# Editing a nanobody against a Hypocreales reductase

The target was a reductase from Hypocreales, possibly a single domain of it.

Target sequence: MPRKSTTPSFSEKDIPDLKGYVIIVTGGNSGIGYETSFQLAKRGARVYIGGRSIKRVEDAIDQMNQAHGAKLDIRFLRLDLNDLK

Starting nanobody, numbered sequentially along the chain: QVQLVESGGGLVQAGGSLRLSCAASERTSGIKSVGWFRQAPGKEREFVAAIIILYGITDYADSVKGRFTISRDNNKNTISLQMNSLKPEDTAVYYCAANNLDLINRRSSRWAHWGQGTQVTVSS

Co-folded model of the target and the binder:
Amino acid sequence: MPRKSTTPSFSEKDIPDLKGYVIIVTGGNSGIGYETSFQLAKRGARVYIGGRSIKRVEDAIDQMNQAHGAKLDIRFLRLDLNDLK
Amino acid sequence: QVQLVESGGGLVQAGGSLRLSCAASERTSGIKSVGWFRQAPGKEREFVAAIIILYGITDYADSVKGRFTISRDNNKNTISLQMNSLKPEDTAVYYCAANNLDLINRRSSRWAHWGQGTQVTVSS
Repeated sequence: MPRKSTTPSFSEKDIPDLKGYVIIVTGGNSGIGYETSFQLAKRGARVYIGGRSIKRVEDAIDQMNQAHGAKLDIRFLRLDLNDLK
Repeated sequence: QVQLVESGGGLVQAGGSLRLSCAASERTSGIKSVGWFRQAPGKEREFVAAIIILYGITDYADSVKGRFTISRDNNKNTISLQMNSLKPEDTAVYYCAANNLDLINRRSSRWAHWGQGTQVTVSS
């Protein structure tokens, strides 16, 4: 019996729903952070991708929405220390 | 052990305003997120609003969005809930909750620290 690596519908049934979570992922526009952000949002979390460049983060969000086929609840969080005061 | 103390509850006419405050007994407790929940008689405890303190990220239940504002009071290092345009349906015991993580969860069971609650009663 496959555990979840080869049967997407079974895997989704056994994975906890993240609806109601608000989560911050730093560096979420590239690499492992991108995949983490994407997977969390697909499970229903509101994800803030922390970064210094709105352009790069918004491009990543657009790519995730396109790959998913619908708008995910993913948002930009500016991490410029000069603006955090 | 961290204790949370709510204040600011009371009786108010419909359409009026109240400001609730949440203070921790120890300021070095590592608290990173604060939430407000409420429980009306005969109902389950429900999420109202929360804030991730460092980033100022907020989340609101749909029923209070646009009327309630959660914020950090920089002068007192407390978390406040400003409640405007109050309705009789807002009548409940309001509880402050806190976590040591930079995240928000709308489920009450996911919060580590709780206050004893403060009554808000909105008269018609």

The structures were all modeled rather than measured, so every effect on binding should be read as a prediction.

## Step 1: Y55->L

Y55->L, in CDR2, gave a poorer predicted binder. The tyrosine had rested against target I24, L77 and L79, whereas the leucine variant could not be placed on the target with confidence. Leucine kept the hydrophobic character, so this patch may have needed the reach and broad face of a ring. The starting nanobody remained the working design.

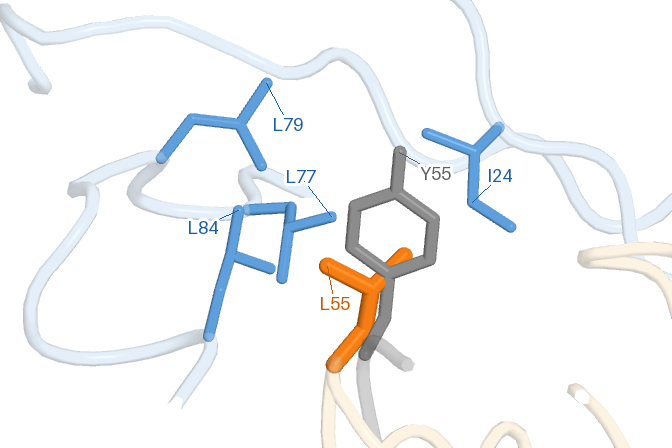
Y55->L beside target I24, L77, L79 and L84, with the old side chain in gray, the new one in orange and target residues in blue. In every panel, a dashed line is a polar contact in that particular model; the discussion ignores those that don't recur across predictions.

## Step 2: N105->S

Predicted affinity rose with N105->S in CDR3. The asparagine had both packed against target Y21 and hydrogen-bonded to it, and serine kept only the packing. However, binder R107 now lay against Y21 and made a hydrogen bond to the backbone of target D17. The smaller side chain probably made room for the arginine to settle. S105 entered the working design.

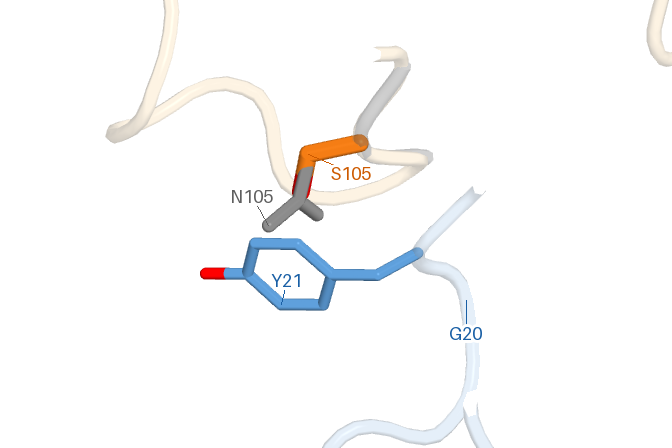
N105->S with target G20 and Y21.

## Step 3: L103->R

L103->R was predicted to be damaging and was dropped. The CDR3 leucine had leaned on target Y21. Arginine kept that contact and reached target I23, while binder R110 gained packing on Y21. The added contacts did not explain the decline, though placing a charge against nonpolar side chains may have carried a cost.

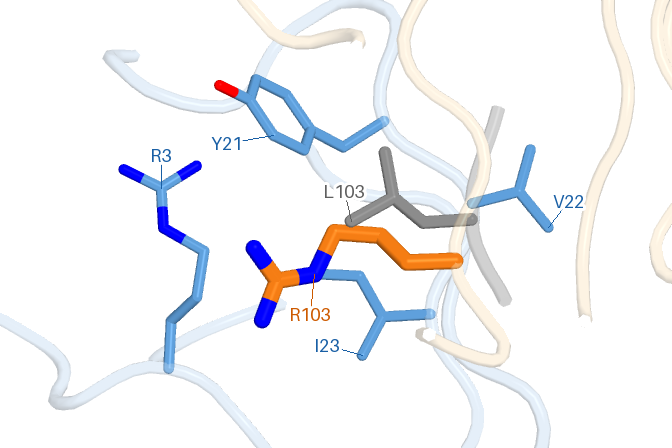
L103->R among target R3, Y21, V22 and I23.

## Step 4: L103->F/I104->Q/S105->G/R110->G

With L103->F/I104->Q/S105->G/R110->G, predicted affinity fell sharply, and the working design stood. No reliable pose emerged. Binder L103, S105 and R110 had all touched target Y21, the last through a hydrogen bond, while I104 had packed on target V22 and paired with its backbone. Less packing, a polar residue beside V22 and a more flexible loop could each have contributed.

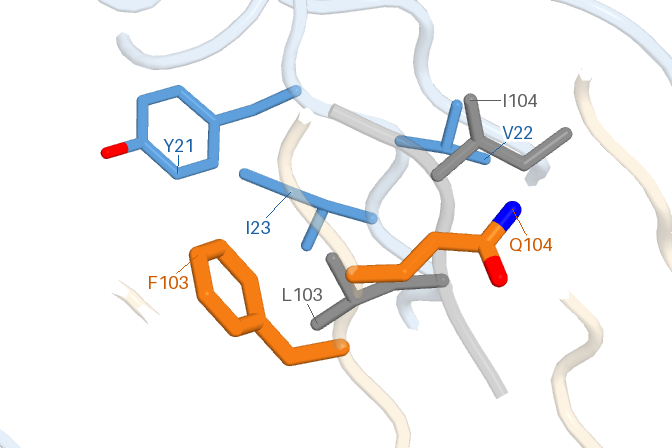
I104->Q and L103->F with target Y21, V22 and I23.

## Step 5: I57->A/D102->R/L103->N/S105->N

The combination I57->A/D102->R/L103->N/S105->N made a much poorer predicted binder and was discarded. Its placement on the target was uncertain. Alanine shortened a CDR2 side chain that had met target I24, Y48 and L77, and arginine reversed the charge of one that had grazed I24. Both asparagines replaced residues lying on target Y21, one undoing step 2. No single edit could be blamed.

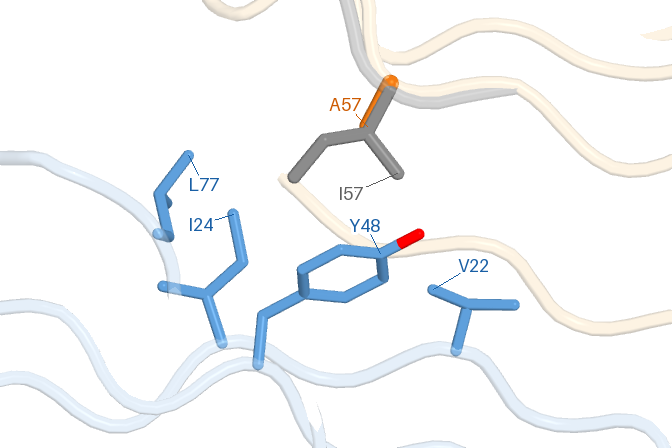
I57->A with target V22, I24, Y48 and L77, the variant overlaid on the earlier design's pose.

## Step 6: I57->R/L103->A/I104->F/R107->G

I57->R/L103->A/I104->F/R107->G was predicted to be severely damaging and was not kept. The model found no convincing arrangement for the pair. The edits put a charge where I57 had met hydrophobic target residues, enlarged the side chain on target V22, trimmed one on target Y21, and removed the arginine that had reached the target D17 backbone. Their effects could not be separated.

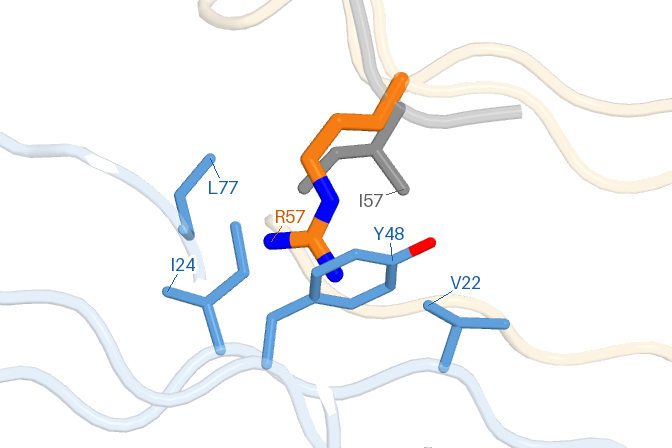
I57->R near target V22, I24, Y48 and L77, with the variant superposed on the earlier design's pose.

## Step 7: S105->D

Predicted affinity dropped steeply with S105->D, so serine stayed. It had fitted against target Y21, but aspartate left the complex without a dependable pose. Since the similarly sized asparagine had also done worse than serine, space was probably limited here, and a partly buried negative charge may have added to the penalty.

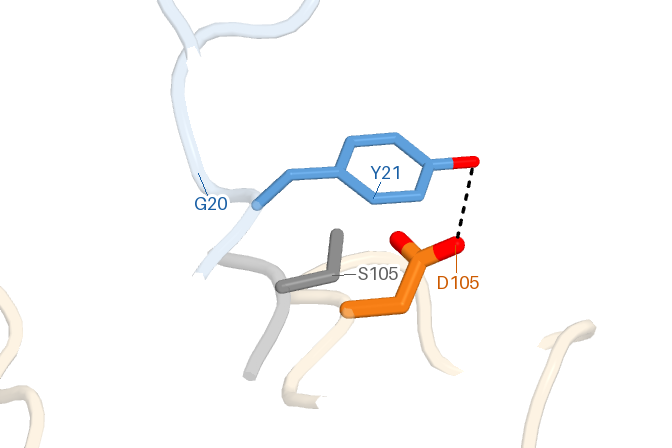
S105->D next to target G20 and Y21.

## Step 8: I57->V

I57->V produced a better predicted binder and was carried into the working design. Valine packed against the same target residues as isoleucine had: I24, Y48 and L77. The contacts therefore offered no direct explanation. Losing one carbon while remaining branched and hydrophobic may simply have eased a tight fit.

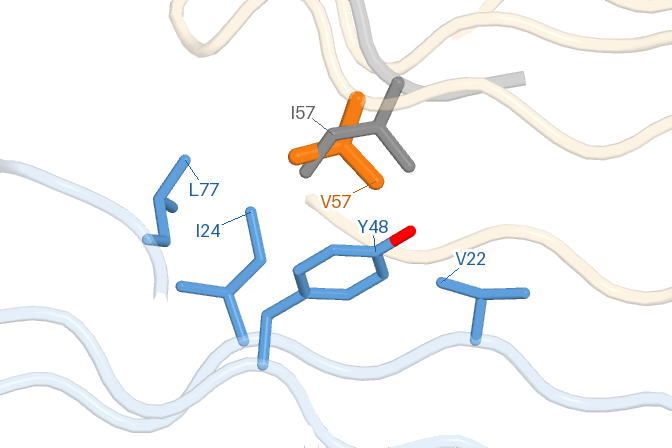
I57->V against target V22, I24, Y48 and L77.

## Step 9: R110->K

R110->K, in CDR3, was predicted to be tolerated, with no clear gain, and the working design kept its arginine. The hydrogen bond from R110 to target Y21 gave way to a glancing contact from lysine. That bond apparently contributed little, at least while a positive charge remained.

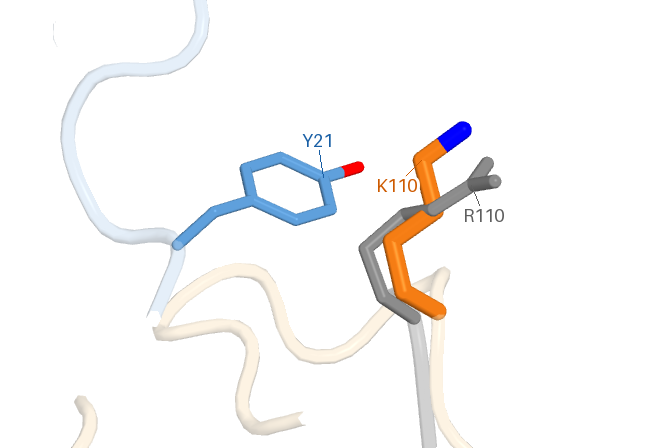
R110->K beside target Y21.

## Step 10: R107->K

Predicted affinity fell with R107->K, which was set aside. In the working design, R107 hydrogen-bonded to the backbones of target D17 and K19 and lay against Y21. Lysine only brushed K19. Because the charge was unchanged, the loss pointed to arginine's flat guanidinium group, which can donate hydrogen bonds in several directions while resting on a ring.

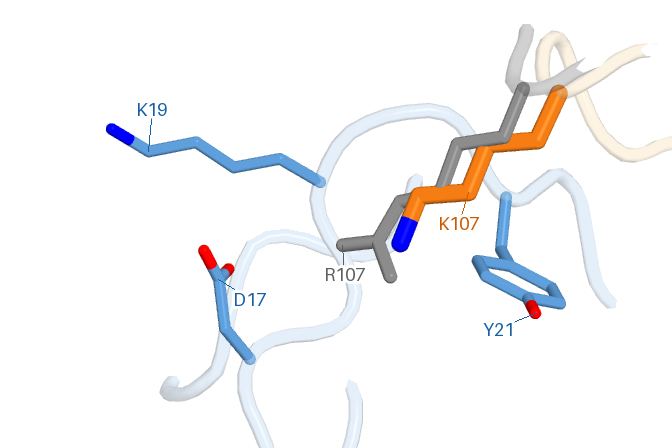
R107->K with target D17, K19 and Y21.

## Step 11: L103->F/I104->Y/R106->L/R110->Y

L103->F/I104->Y/R106->L/R110->Y yielded a far poorer predicted binder, leaving the working design unchanged. No trustworthy pose was obtained. Three rings had replaced side chains facing target Y21 and V22, and leucine had replaced an arginine whose backbone paired with target G20. Crowding along the target strand was plausible, but could not be assigned to any one edit.

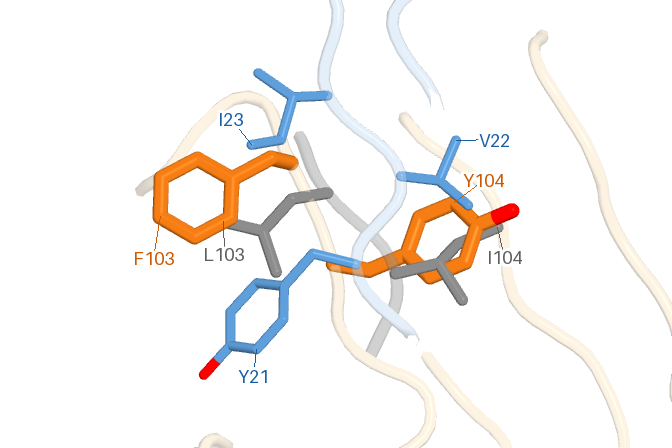
I104->Y and L103->F alongside target Y21, V22 and I23.

## Step 12: G30->S

G30->S left predicted affinity essentially unchanged and was not adopted. Neither glycine nor serine at this CDR1 position made a lasting contact with the target, consistent with a site outside the interface.

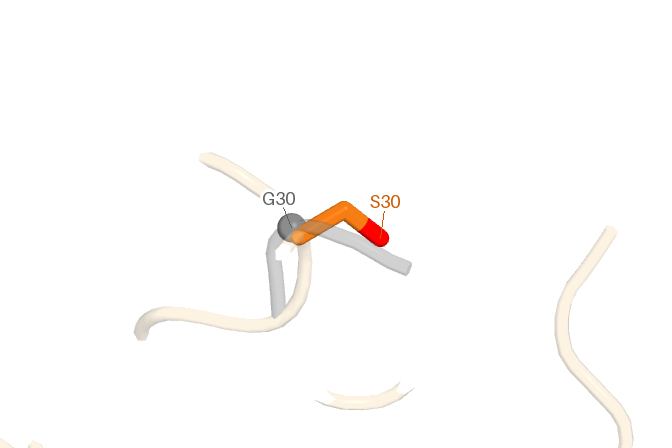
G30->S with the old binder overlaid on the new pose and no target residue near enough to draw.

## Step 13: S105->F

S105->F was predicted to be strongly damaging, and serine was retained. Phenylalanine still packed on target Y21, but binder R107 lost its own contact with that ring and both hydrogen bonds to the target D17 and K19 backbones. This mirrored step 2 and supported the idea that a small residue at 105 left room for R107.

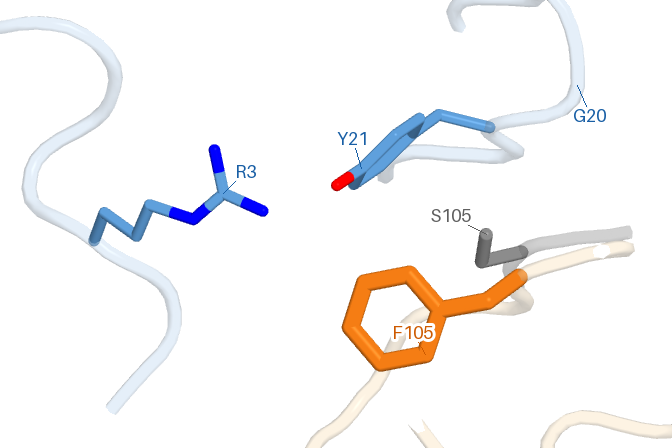
S105->F with target R3, G20 and Y21.

## Step 14: R106->Y

A large fall in predicted affinity followed R106->Y, so it was not carried forward. Tyrosine preserved the packing and backbone hydrogen bond with target G20, and even removed a positive charge close to target R46. However, binder R107 lost its hydrogen bond to the target K19 backbone. The ring may have shifted the loop, although that one bond seemed an incomplete explanation for so large a change.

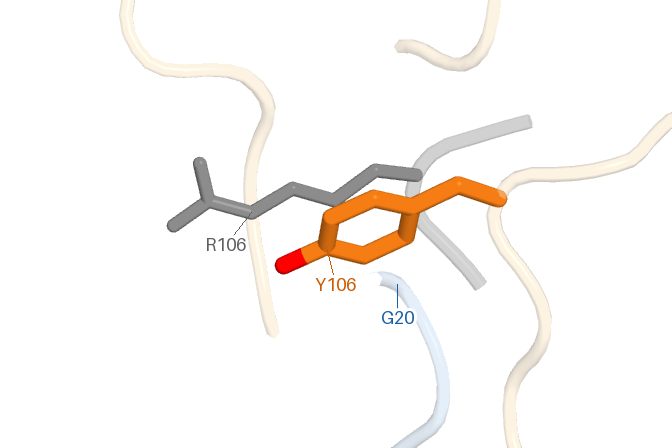
R106->Y beside target G20.

## Step 15: V57->F

V57->F made the nanobody a much poorer predicted binder, and valine stayed. Where valine had nestled against target I24, Y48 and L77, phenylalanine gave no credible pose. Together with the preference for valine over isoleucine, this suggested a hydrophobic site with little spare room.

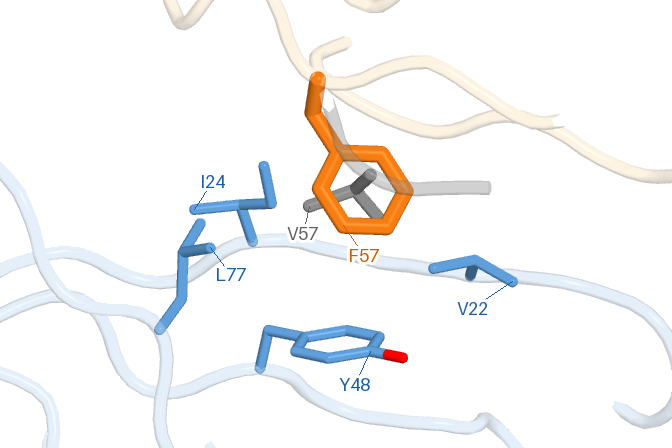
V57->F among target V22, I24, Y48 and L77.

## Step 16: L54->R/N99->G/D102->L/I104->V

L54->R/N99->G/D102->L/I104->V was predicted to be advantageous, and all four edits joined the working design. In CDR2, L54 had made no stable contact, whereas arginine hydrogen-bonded to the target D83 backbone and packed on L84. Binder position 99 had no steady contact before or after.

D102 had only grazed target I24, but leucine packed on it and formed a backbone-to-backbone hydrogen bond. V104 preserved both kinds of contact with target V22. CDR3 thus paired with the target backbone at G20, V22 and I24, much like an added β-strand. Binder L103 also reached target I23, R107 gained a salt bridge with target D17, and R110 packed on target Y21. Replacing a charge beside I24 with a hydrophobic side chain made chemical sense, but its share of the gain was not isolated.

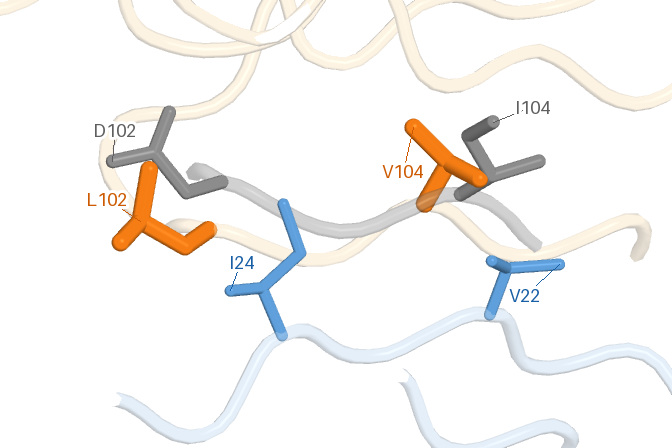
I104->V and D102->L with target V22 and I24.

## Step 17: R54->N

R54->N was predicted to be roughly neutral, and the working design kept R54. Asparagine gave up the hydrogen bond to target D83 and the packing on L84 without forming any persistent contact. Those interactions therefore seemed dispensable, and the gain in step 16 more likely came from the CDR3 edits.

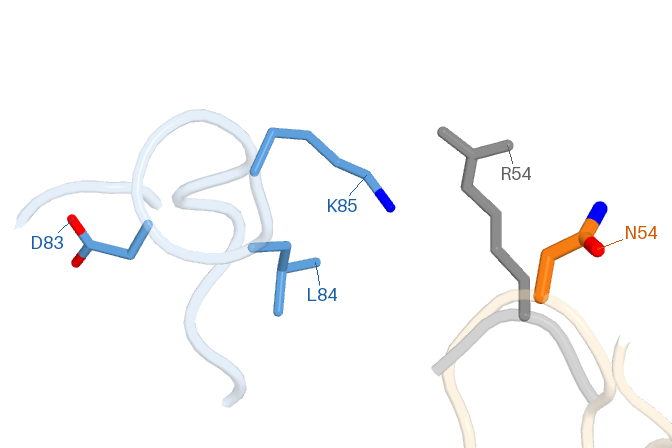
R54->N near target D83, L84 and K85.

## Step 18: R54->Q/L102->Y/V104->I/R106->F

Predicted affinity fell far below that of the working design with R54->Q/L102->Y/V104->I/R106->F, and the set was dropped. Q54 made only a faint contact with target D83. Y102 skimmed target V22, I23 and I24 without leucine's backbone bond, while I104 kept its hold on V22. F106 still touched target G20 but no longer paired with its backbone, and binder R107 lost its hydrogen bond to the target D17 backbone. The strand pairing appeared to have frayed at both ends, perhaps because of the two rings, though neither was tested alone.

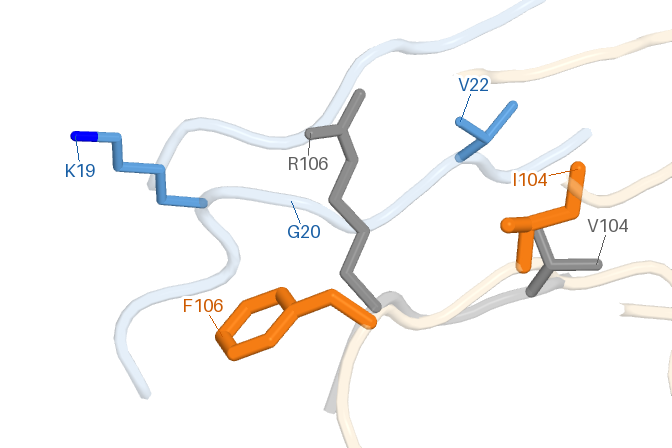
V104->I and R106->F with target K19, G20 and V22.

## Step 19: R106->I

R106->I was predicted to be highly damaging, so arginine remained. R106 had packed on target G20 and bonded to its backbone, but the isoleucine variant had no well-defined pose. As with tyrosine, a bulky, less polar replacement did badly. The loop may have needed a flexible, water-compatible side chain here, although the contacts did not establish why.

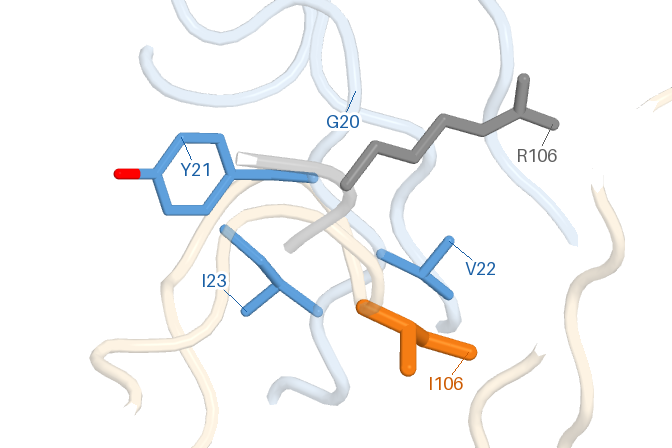
R106->I with target G20, Y21, V22 and I23, the variant laid over the earlier design's pose.

## The final design and what the target favored

The best design overall came from step 16 and carried L54->R/I57->V/N99->G/D102->L/I104->V/N105->S. It was a far better predicted binder than the starting nanobody, although confidence in its modeled interface was only moderate.

Final sequence: QVQLVESGGGLVQAGGSLRLSCAASERTSGIKSVGWFRQAPGKEREFVAAIIIRYGVTDYADSVKGRFTISRDNNKNTISLQMNSLKPEDTAVYYCAAGNLLLVSRRSSRWAHWGQGTQVTVSS

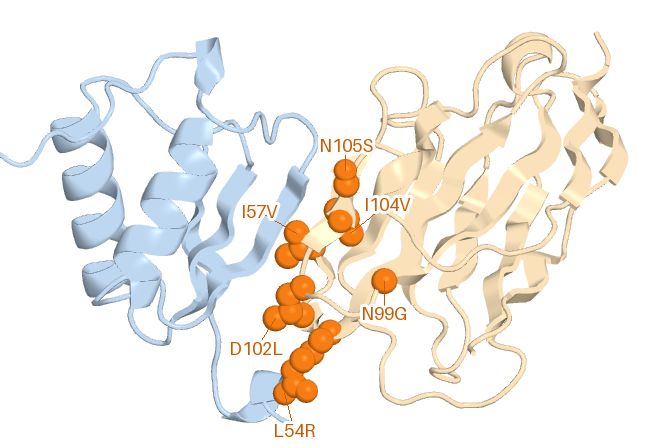
The whole final complex, with the target in pale blue, the binder in pale orange and side chains that differ from the start as orange spheres.

The predictions favored a CDR3 that ran along the target strand, pairing the backbones of binder L102, V104 and R106 with target I24, V22 and G20. Aliphatic side chains suited binder positions 102 to 104, though the evidence at 102 and 104 came only from combined edits. Beside target Y21, the models preferred a small, uncharged serine at 105 and an arginine at 107 that could reach target D17 and K19. Arginine also did best at 106.

In CDR2, the predictions favored tyrosine at 55 and a compact valine at 57 over the hydrophobic patch around target I24, Y48, L77 and L79, with binder I52 and D59 adding packing on target I24 and V22. Binder positions 30, 54 and 110 each accepted the one substitution tested alone. The edits to avoid, according to the models, were a ring at 57, 105 or 106, isoleucine at 106, a charge at 103 or 105, leucine at 55 and lysine at 107.